# A helical minibinder for a Takahashivirus base plate wedge subunit

The target was a base plate wedge subunit from Takahashivirus, or possibly one domain of it. The site lay mainly on strands and loops toward its C-terminus, where hydrophobic side chains sat among polar and charged ones.

Target sequence: MADDIFKSELLLEKSIYNTNAERKDLEALAQTIQNLMIIEQGTYPNQPELGVGIENYQFEFIDDQLKQELKEKVDNQISKFIPTNIGIQFDLDTVDNDRGSKILVFTFIVSRDIQTTNDPDQITIIFGRQSNKKVISKIIL

Starting 70-residue minibinder: SKEKIKRYGEQTFAFVRELAENEGLSEEEFQEALKEAKKRAKAKAGGGKSEKVLLLYYKELIKEFFRLLN

The predicted pose of the binder on its target:
């Protein structure tokens, strides 16, 4: 009886610890993806190909062709710089207004390792622009 | 998974409330945006699962509030 109670408390602590570690890993991944998208190529001389340069896309009207180009660039950067054992798929939604401001909403579906195939994680990264302000970026997970 | 969706929703609501407050939207404008986002999400769901409808709703919330800010 005492051993059963002790094992139950230990298993609860492990469950809580694993849940916190998994969320911190997801938060770190989300921040890494956000940084990858913000960085302009050439910023880091040792890796000049690193970065999407998302701010440059926010000054243009985004038609379907430009949207596809941006998706391909983001996909290329993820495949090059994010560990391949993490399955990442994403969609891009855009919101245009009458003034040409662009809101970019990326929704990433993350499939880490085998035990989470039925409950994948979602990361939303939003890049917005106000007429008088710099790019706004926000992570929701 | 229900907990993940609840946390995502809480973050989404906090974000759009902050956007609305920073731009001086009235409570009536805020509530109308919520209704519009729900309408758009239901139209896109196509009879999907309740979790899918909720995630679509949160995405449409983000988009609707940015649409209103401009």

All structures and outcomes here were computed, and none was tested by experiment. Each variant was compared with the parent sequence, meaning the best design up to that point.

## 1. Positions 8 and 23

The first variant combined Y to F at position 8 with E to Q at position 23, both in helix 1. Binder Y8 had hydrogen-bonded to target Q122 and T124 and rested against I140 and L141; binder E23 had hydrogen-bonded to target Q130. Computed binding went down sharply, and no reliable pose emerged. Losing the hydroxyl, the charge or both may have been responsible.

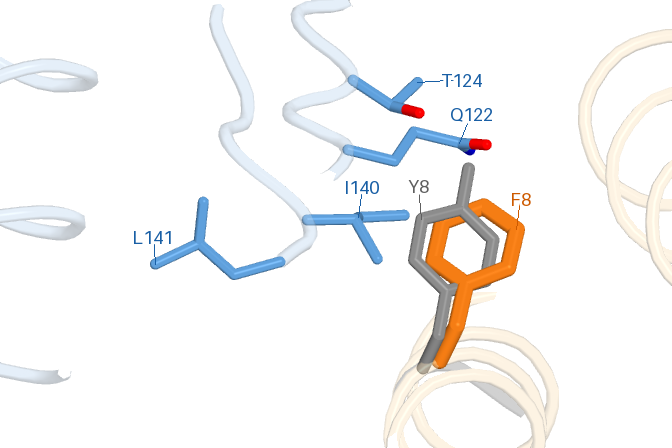
Y to F at position 8 near target Q122, T124, I140 and L141, with the old side chain gray, the new orange and the target residues blue. These views use one predicted model apiece and draw its polar contacts as dashes; some don't hold up in repeat predictions, and the text doesn't count them.

## 2. Positions 62 and 63

In helix 3, I to E at position 62 accompanied K to Y at position 63. The isoleucine had touched target I126, while the lysine had met V95 and formed a salt bridge with D93. The variant scored far below the parent sequence and could not be placed confidently. A carboxylate facing hydrophobic surface was a plausible cause.

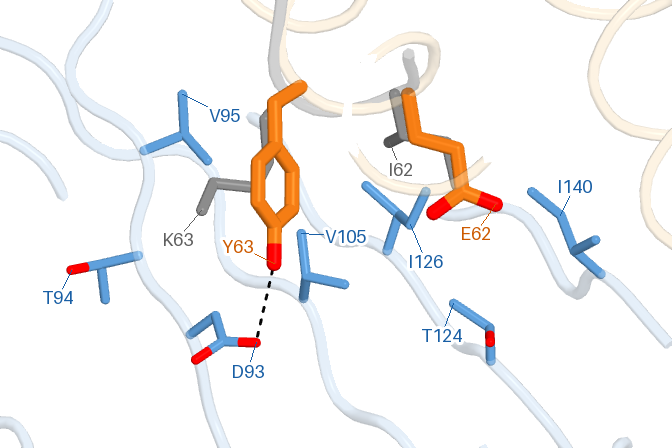
I to E at position 62 and K to Y at position 63, near target D93, V95 and I126.

## 3. Positions 11 and 38

Q to F at position 11 was paired with K to M at position 38. The glutamine, in helix 1, had touched target I140 and hydrogen-bonded to the L141 backbone; the lysine, in helix 2, had no lasting target contact. The pair was predicted to be beneficial and was carried forward. Binder F11 only grazed the target, but binder E18 gained a salt bridge to target K138, and binder L19 reached target Q130 and I136. The benefit may thus have been indirect.

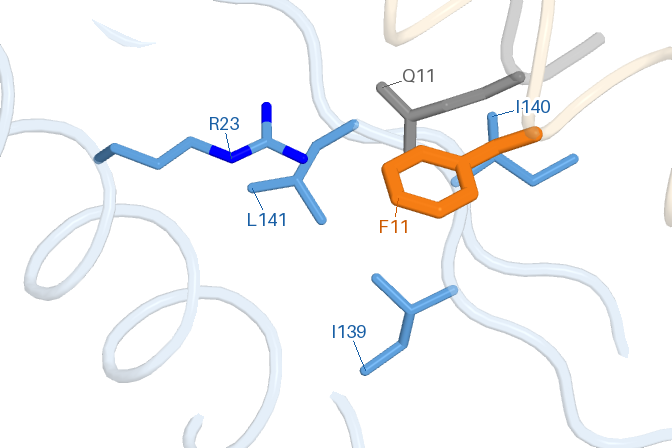
Q to F at position 11, near target R23, I140 and L141.

## 4. Positions 22 and 66

The edits were N to L at position 22 and F to W at position 66. The asparagine had hydrogen-bonded to target Q130, N132 and K134; the phenylalanine, in helix 3, had nestled among target residues 95–97 and 101–103. The modelled interaction got much weaker, leaving no dependable pose. Leucine lacks side-chain hydrogen bonding, and tryptophan may have been too bulky.

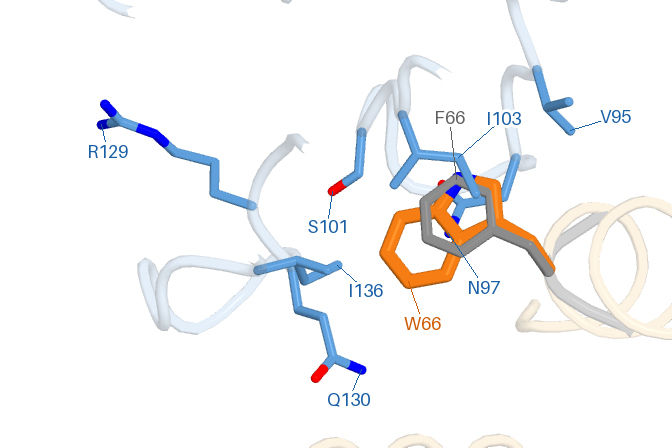
F to W at position 66, overlaid on the earlier pose beside target V95, N97, S101 and I103.

## 5. Positions 11 and 18

F to I at position 11 replaced a ring that had skimmed target R23, I140 and L141, while E to G at position 18 replaced the salt-bridge partner of target K138. The combination was computed to be strongly unfavorable, and its placement was uncertain. Besides removing a charge, glycine may have destabilized helix 1.

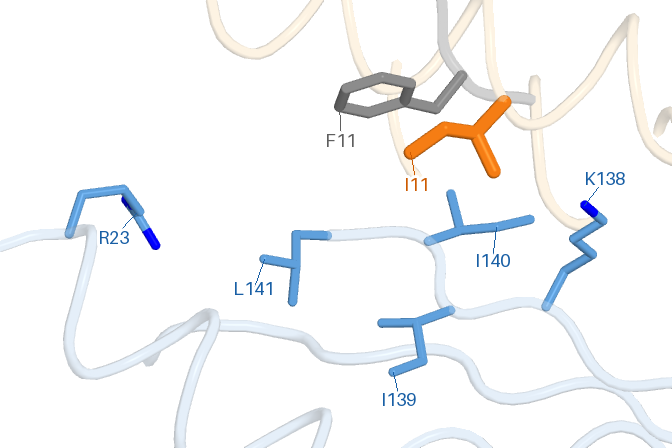
F to I at position 11, near target R23, K138, I140 and L141.

## 6. Positions 11 and 63

F to V at position 11 came with K to I at position 63. The ring had made only glancing contact, and the lysine had engaged target D93 and V95. Computed binding went up, and both edits entered the parent sequence. Binder V11 sat against target I140, and binder I63 against target D93 and V95, although the salt bridges from binder positions 18 and 63 disappeared. Better nonpolar packing may have outweighed those losses.

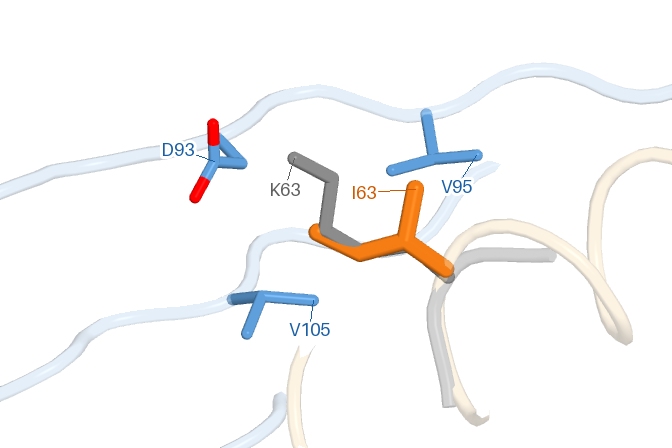
K to I at position 63, near target D93, V95 and V105.

## 7. Positions 66 and 69

This variant carried F to A at position 66 and L to K at position 69. The ring had lain among target V95, I103 and their neighbors; the leucine, in the binder's tail, had made a backbone hydrogen bond with target N97. The edits were predicted to be highly deleterious, with no trustworthy pose. Alanine probably left the ring's space unfilled, though the lysine may also have contributed.

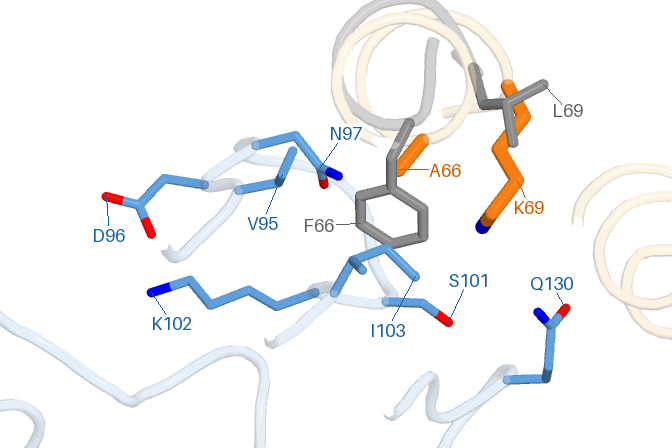
F to A at position 66 and L to K at position 69, near target V95, N97 and I103.

## 8. Positions 67 and 69

R to I at position 67 was combined with L to K at position 69. The arginine had leaned on target V95, and the leucine's backbone had bonded to N97. The variant scored far below the parent sequence and lacked a clear pose. Its overlap with variant 7 cast suspicion on binder K69, but that edit was never tested alone.

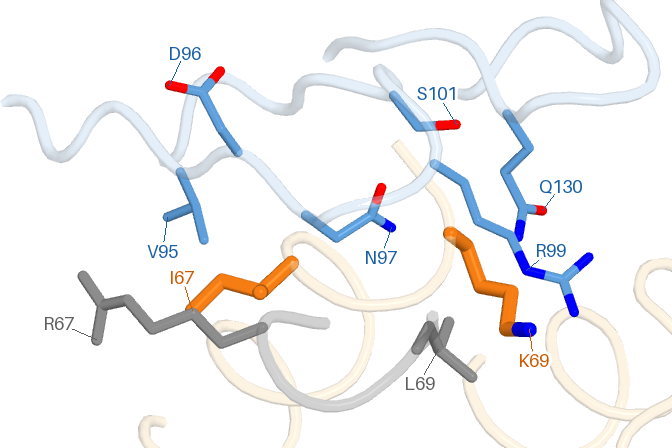
R to I at position 67 and L to K at position 69, overlaid on the earlier pose beside target V95, N97 and R99.

## 9. Positions 59 and 62

Helix 3 received K to R at position 59 and I to V at position 62. The lysine had paired with target D93 and touched T107; the isoleucine had contacted target I126. The modelled interaction got weaker. Arginine kept the salt bridge and added a hydrogen bond to target T107, but valine scarcely reached target I103 and I126. The shorter hydrophobic side chain was the likelier liability.

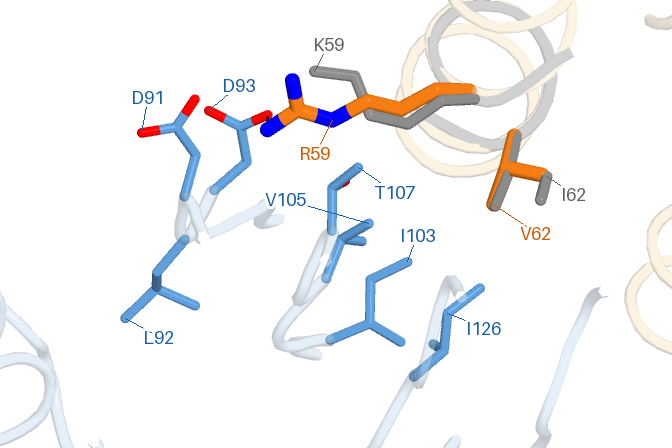
K to R at position 59 and I to V at position 62, near target D93, T107 and I126.

## 10. Positions 11 and 70

V to W at position 11 accompanied N to Q at position 70. The valine had touched target I140, and the terminal asparagine had hydrogen-bonded to target D98. The pair was predicted to be neutral and was not kept. Tryptophan spread across target I139, I140 and L141, glutamine bonded to target D98 and R99, and binder E18 regained its salt bridge. The added contacts brought no evident predicted benefit.

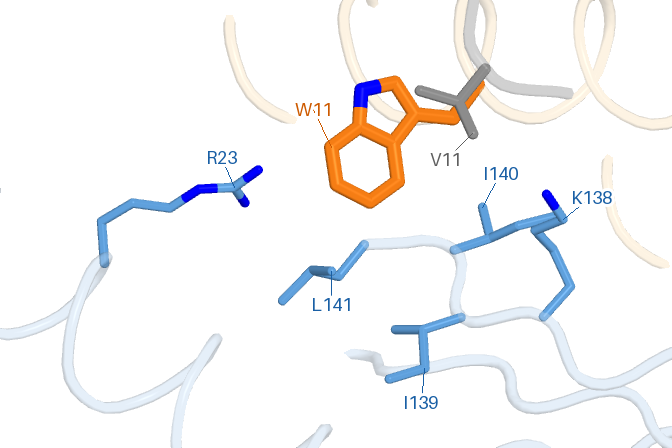
V to W at position 11, near target I139, I140 and L141.

## 11. Positions 22 and 23

The end of helix 1 received N to D at position 22 and E to Q at position 23. The old residues had hydrogen-bonded around target Q130–K134, and the glutamate had paired with target R99. Computed binding went down. That salt bridge vanished, as did their hydrogen bonds to target Q130 and K134. The arrangement of donors and acceptors apparently mattered, since net charge was unchanged.

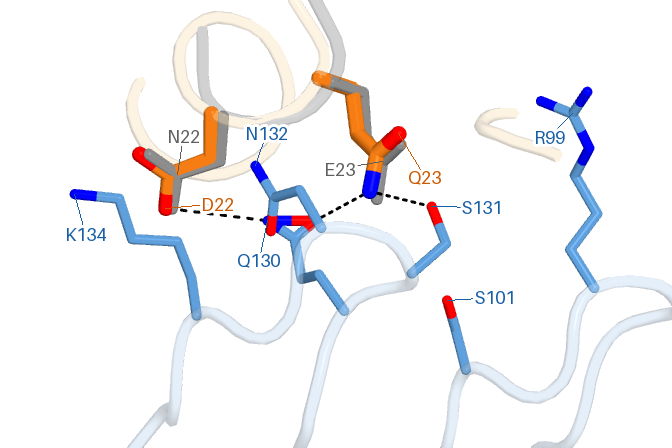
N to D at position 22 and E to Q at position 23, near target R99, Q130, S131 and K134.

## 12. Positions 11 and 53

V to Q at position 11 was joined by V to T at position 53. The former valine had touched target I140; the latter, in helix 3, had no persistent target contact. The variant scored above the parent sequence and replaced it. Glutamine recovered its hydrogen bond to the target L141 backbone, and binder F15 again met target I140. These contacts may explain the gain, although binder T53, still off the interface, could have contributed.

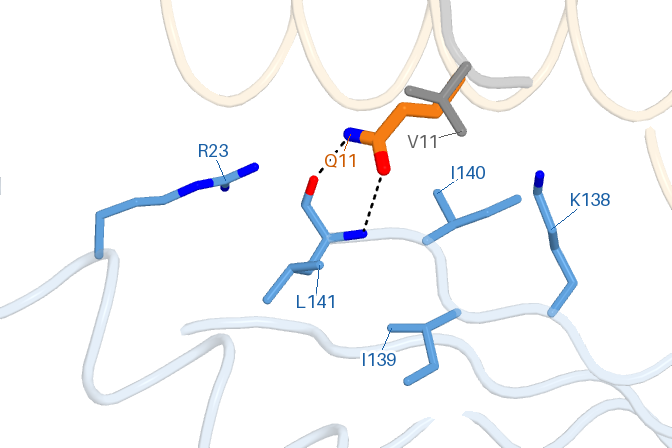
V to Q at position 11, near target I140 and L141.

## 13. Positions 11 and 67

The edits were Q to K at position 11 and R to K at position 67. The glutamine had engaged target I140 and L141, and the arginine target V95. Computed binding stayed about level, and the parent sequence was retained. Binder K11 lost the hydrogen bond and only brushed the target, while binder K67 preserved its contact, plausibly through an aliphatic stem like arginine's.

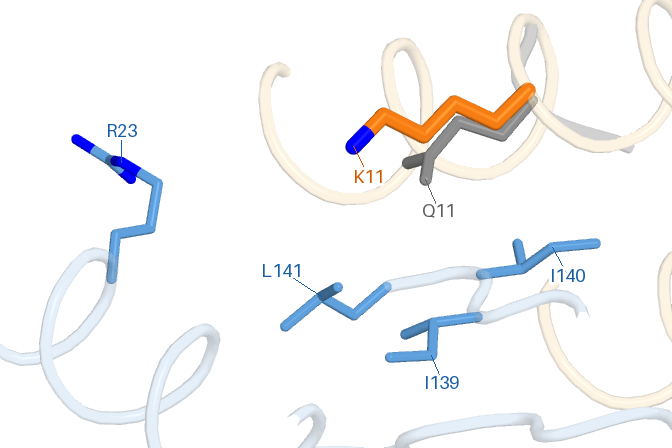
Q to K at position 11, near target R23, I140 and L141.

## 14. Positions 11 and 23

Q to L at position 11 came with E to H at position 23. The glutamine had bonded to target L141, and the glutamate to target R99, Q130 and S131. The result was computed to be strongly unfavorable. Leucine made little contact, histidine held only target Q130, and binder L19 lost its packing. Because position 11 had tolerated other hydrophobic residues, losing the carboxylate was the more probable cause.

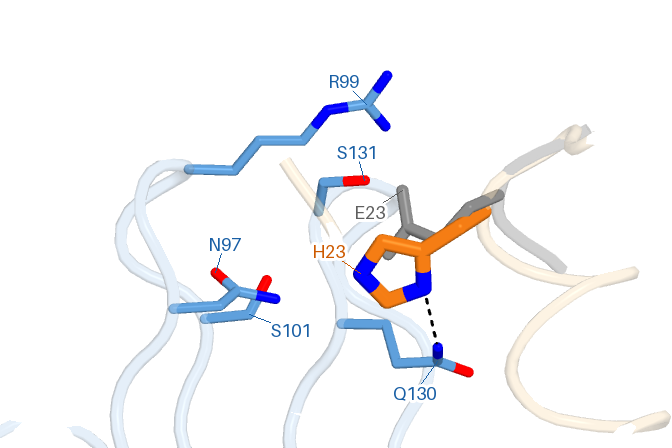
E to H at position 23, near target R99, Q130 and S131.

## 15. Positions 24 and 39

G to N at position 24, in a loop, and K to A at position 39, in helix 2, altered residues without stable target contacts. The variant scored about level with the parent sequence and was set aside. Neither new residue engaged the target, which probably explains the indifference.

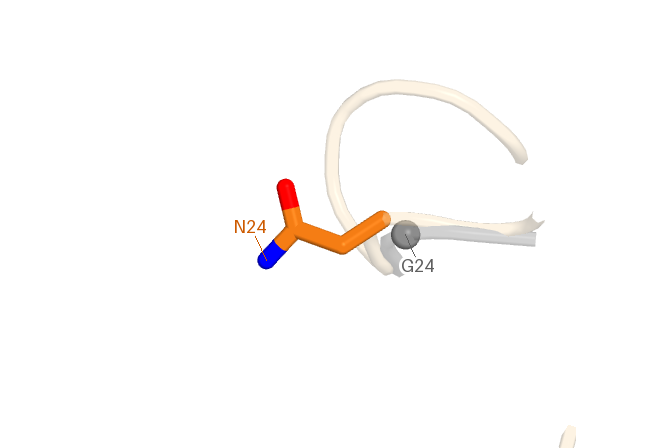
G to N at position 24, with no target residue near enough to be drawn.

## 16. Positions 8 and 69

Y to S at position 8 was paired with L to T at position 69. The tyrosine had spanned target Q122, T124, I140 and L141; the leucine by then only skimmed target N97, D98 and Q130. The modelled interaction got weaker, and the pose shifted. Serine merely grazed target I140, and threonine made no lasting contact. A hydroxyl without the ring's reach was apparently insufficient.

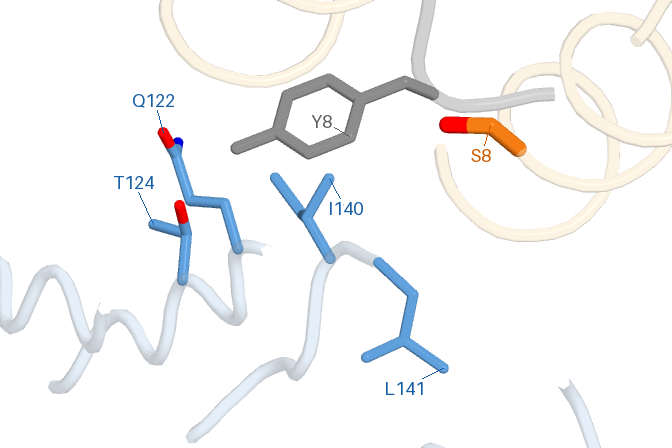
Y to S at position 8, near target Q122, T124, I140 and L141.

## 17. Positions 7 and 15

Helix 1 received R to D at position 7 and F to Y at position 15. The arginine had lain against the like-charged target R23, and the phenylalanine against target I126, I136, K138 and I140. The pair was predicted to be deleterious. Aspartate formed a salt bridge with target R23, but tyrosine lost target I136 and I140, and binder L19 also disengaged. An added hydroxyl on this hydrophobic patch may have cost more than the charge pair returned.

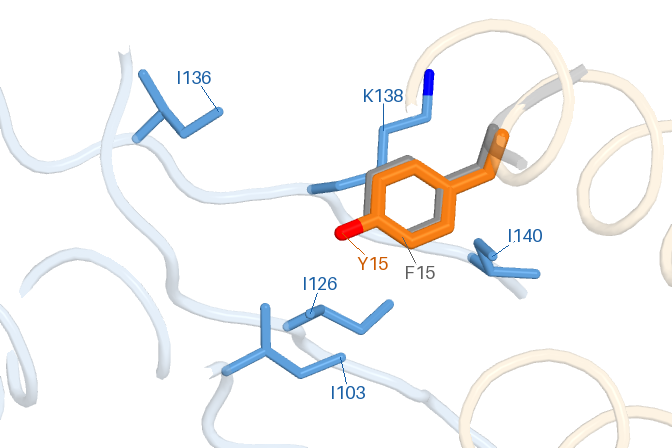
F to Y at position 15, near target I126, I136, K138 and I140.

## The best design and what the predictions favored

Variant 12 was the best overall: SKEKIKRYGEQTFAFVRELAENEGLSEEEFQEALKEAMKRAKAKAGGGKSEKTLLLYYKELIIEFFRLLN

Its computed binding was far above that of the starting design, with a confidently modelled interface. Position 11 had returned to glutamine, leaving K to M at position 38, V to T at position 53 and K to I at position 63. Of these, only I63 touched the target, but its contribution was never isolated.

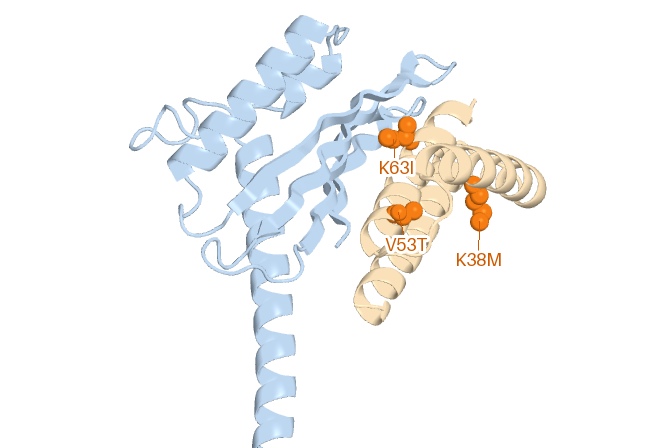
The final complex, with the target pale blue, the binder pale orange and side chains that differ from the start as orange spheres.

The predictions favored a hydrophobic center: binder F15 and I62 against the patch around target I126, binder F66 among target V95, I103 and their neighbors, and aliphatic surface at binder positions 63 and 67 over target V95. Around it, they favored specific polar partners: binder Y8 for target Q122 and T124, binder N22 and E23 for the target Q130 region and R99, and binder K59 for target D93. Binder position 11 accepted varied side chains, with glutamine offering a hydrogen bond to the target backbone.

Because edits came in pairs, the cautions remain inferences. The predictions disfavored adding polarity at binder positions 15 and 62, shortening I62, resizing F66, removing the ring or hydroxyl of Y8, disturbing N22 and E23, and introducing glycine at position 18 or lysine at position 69.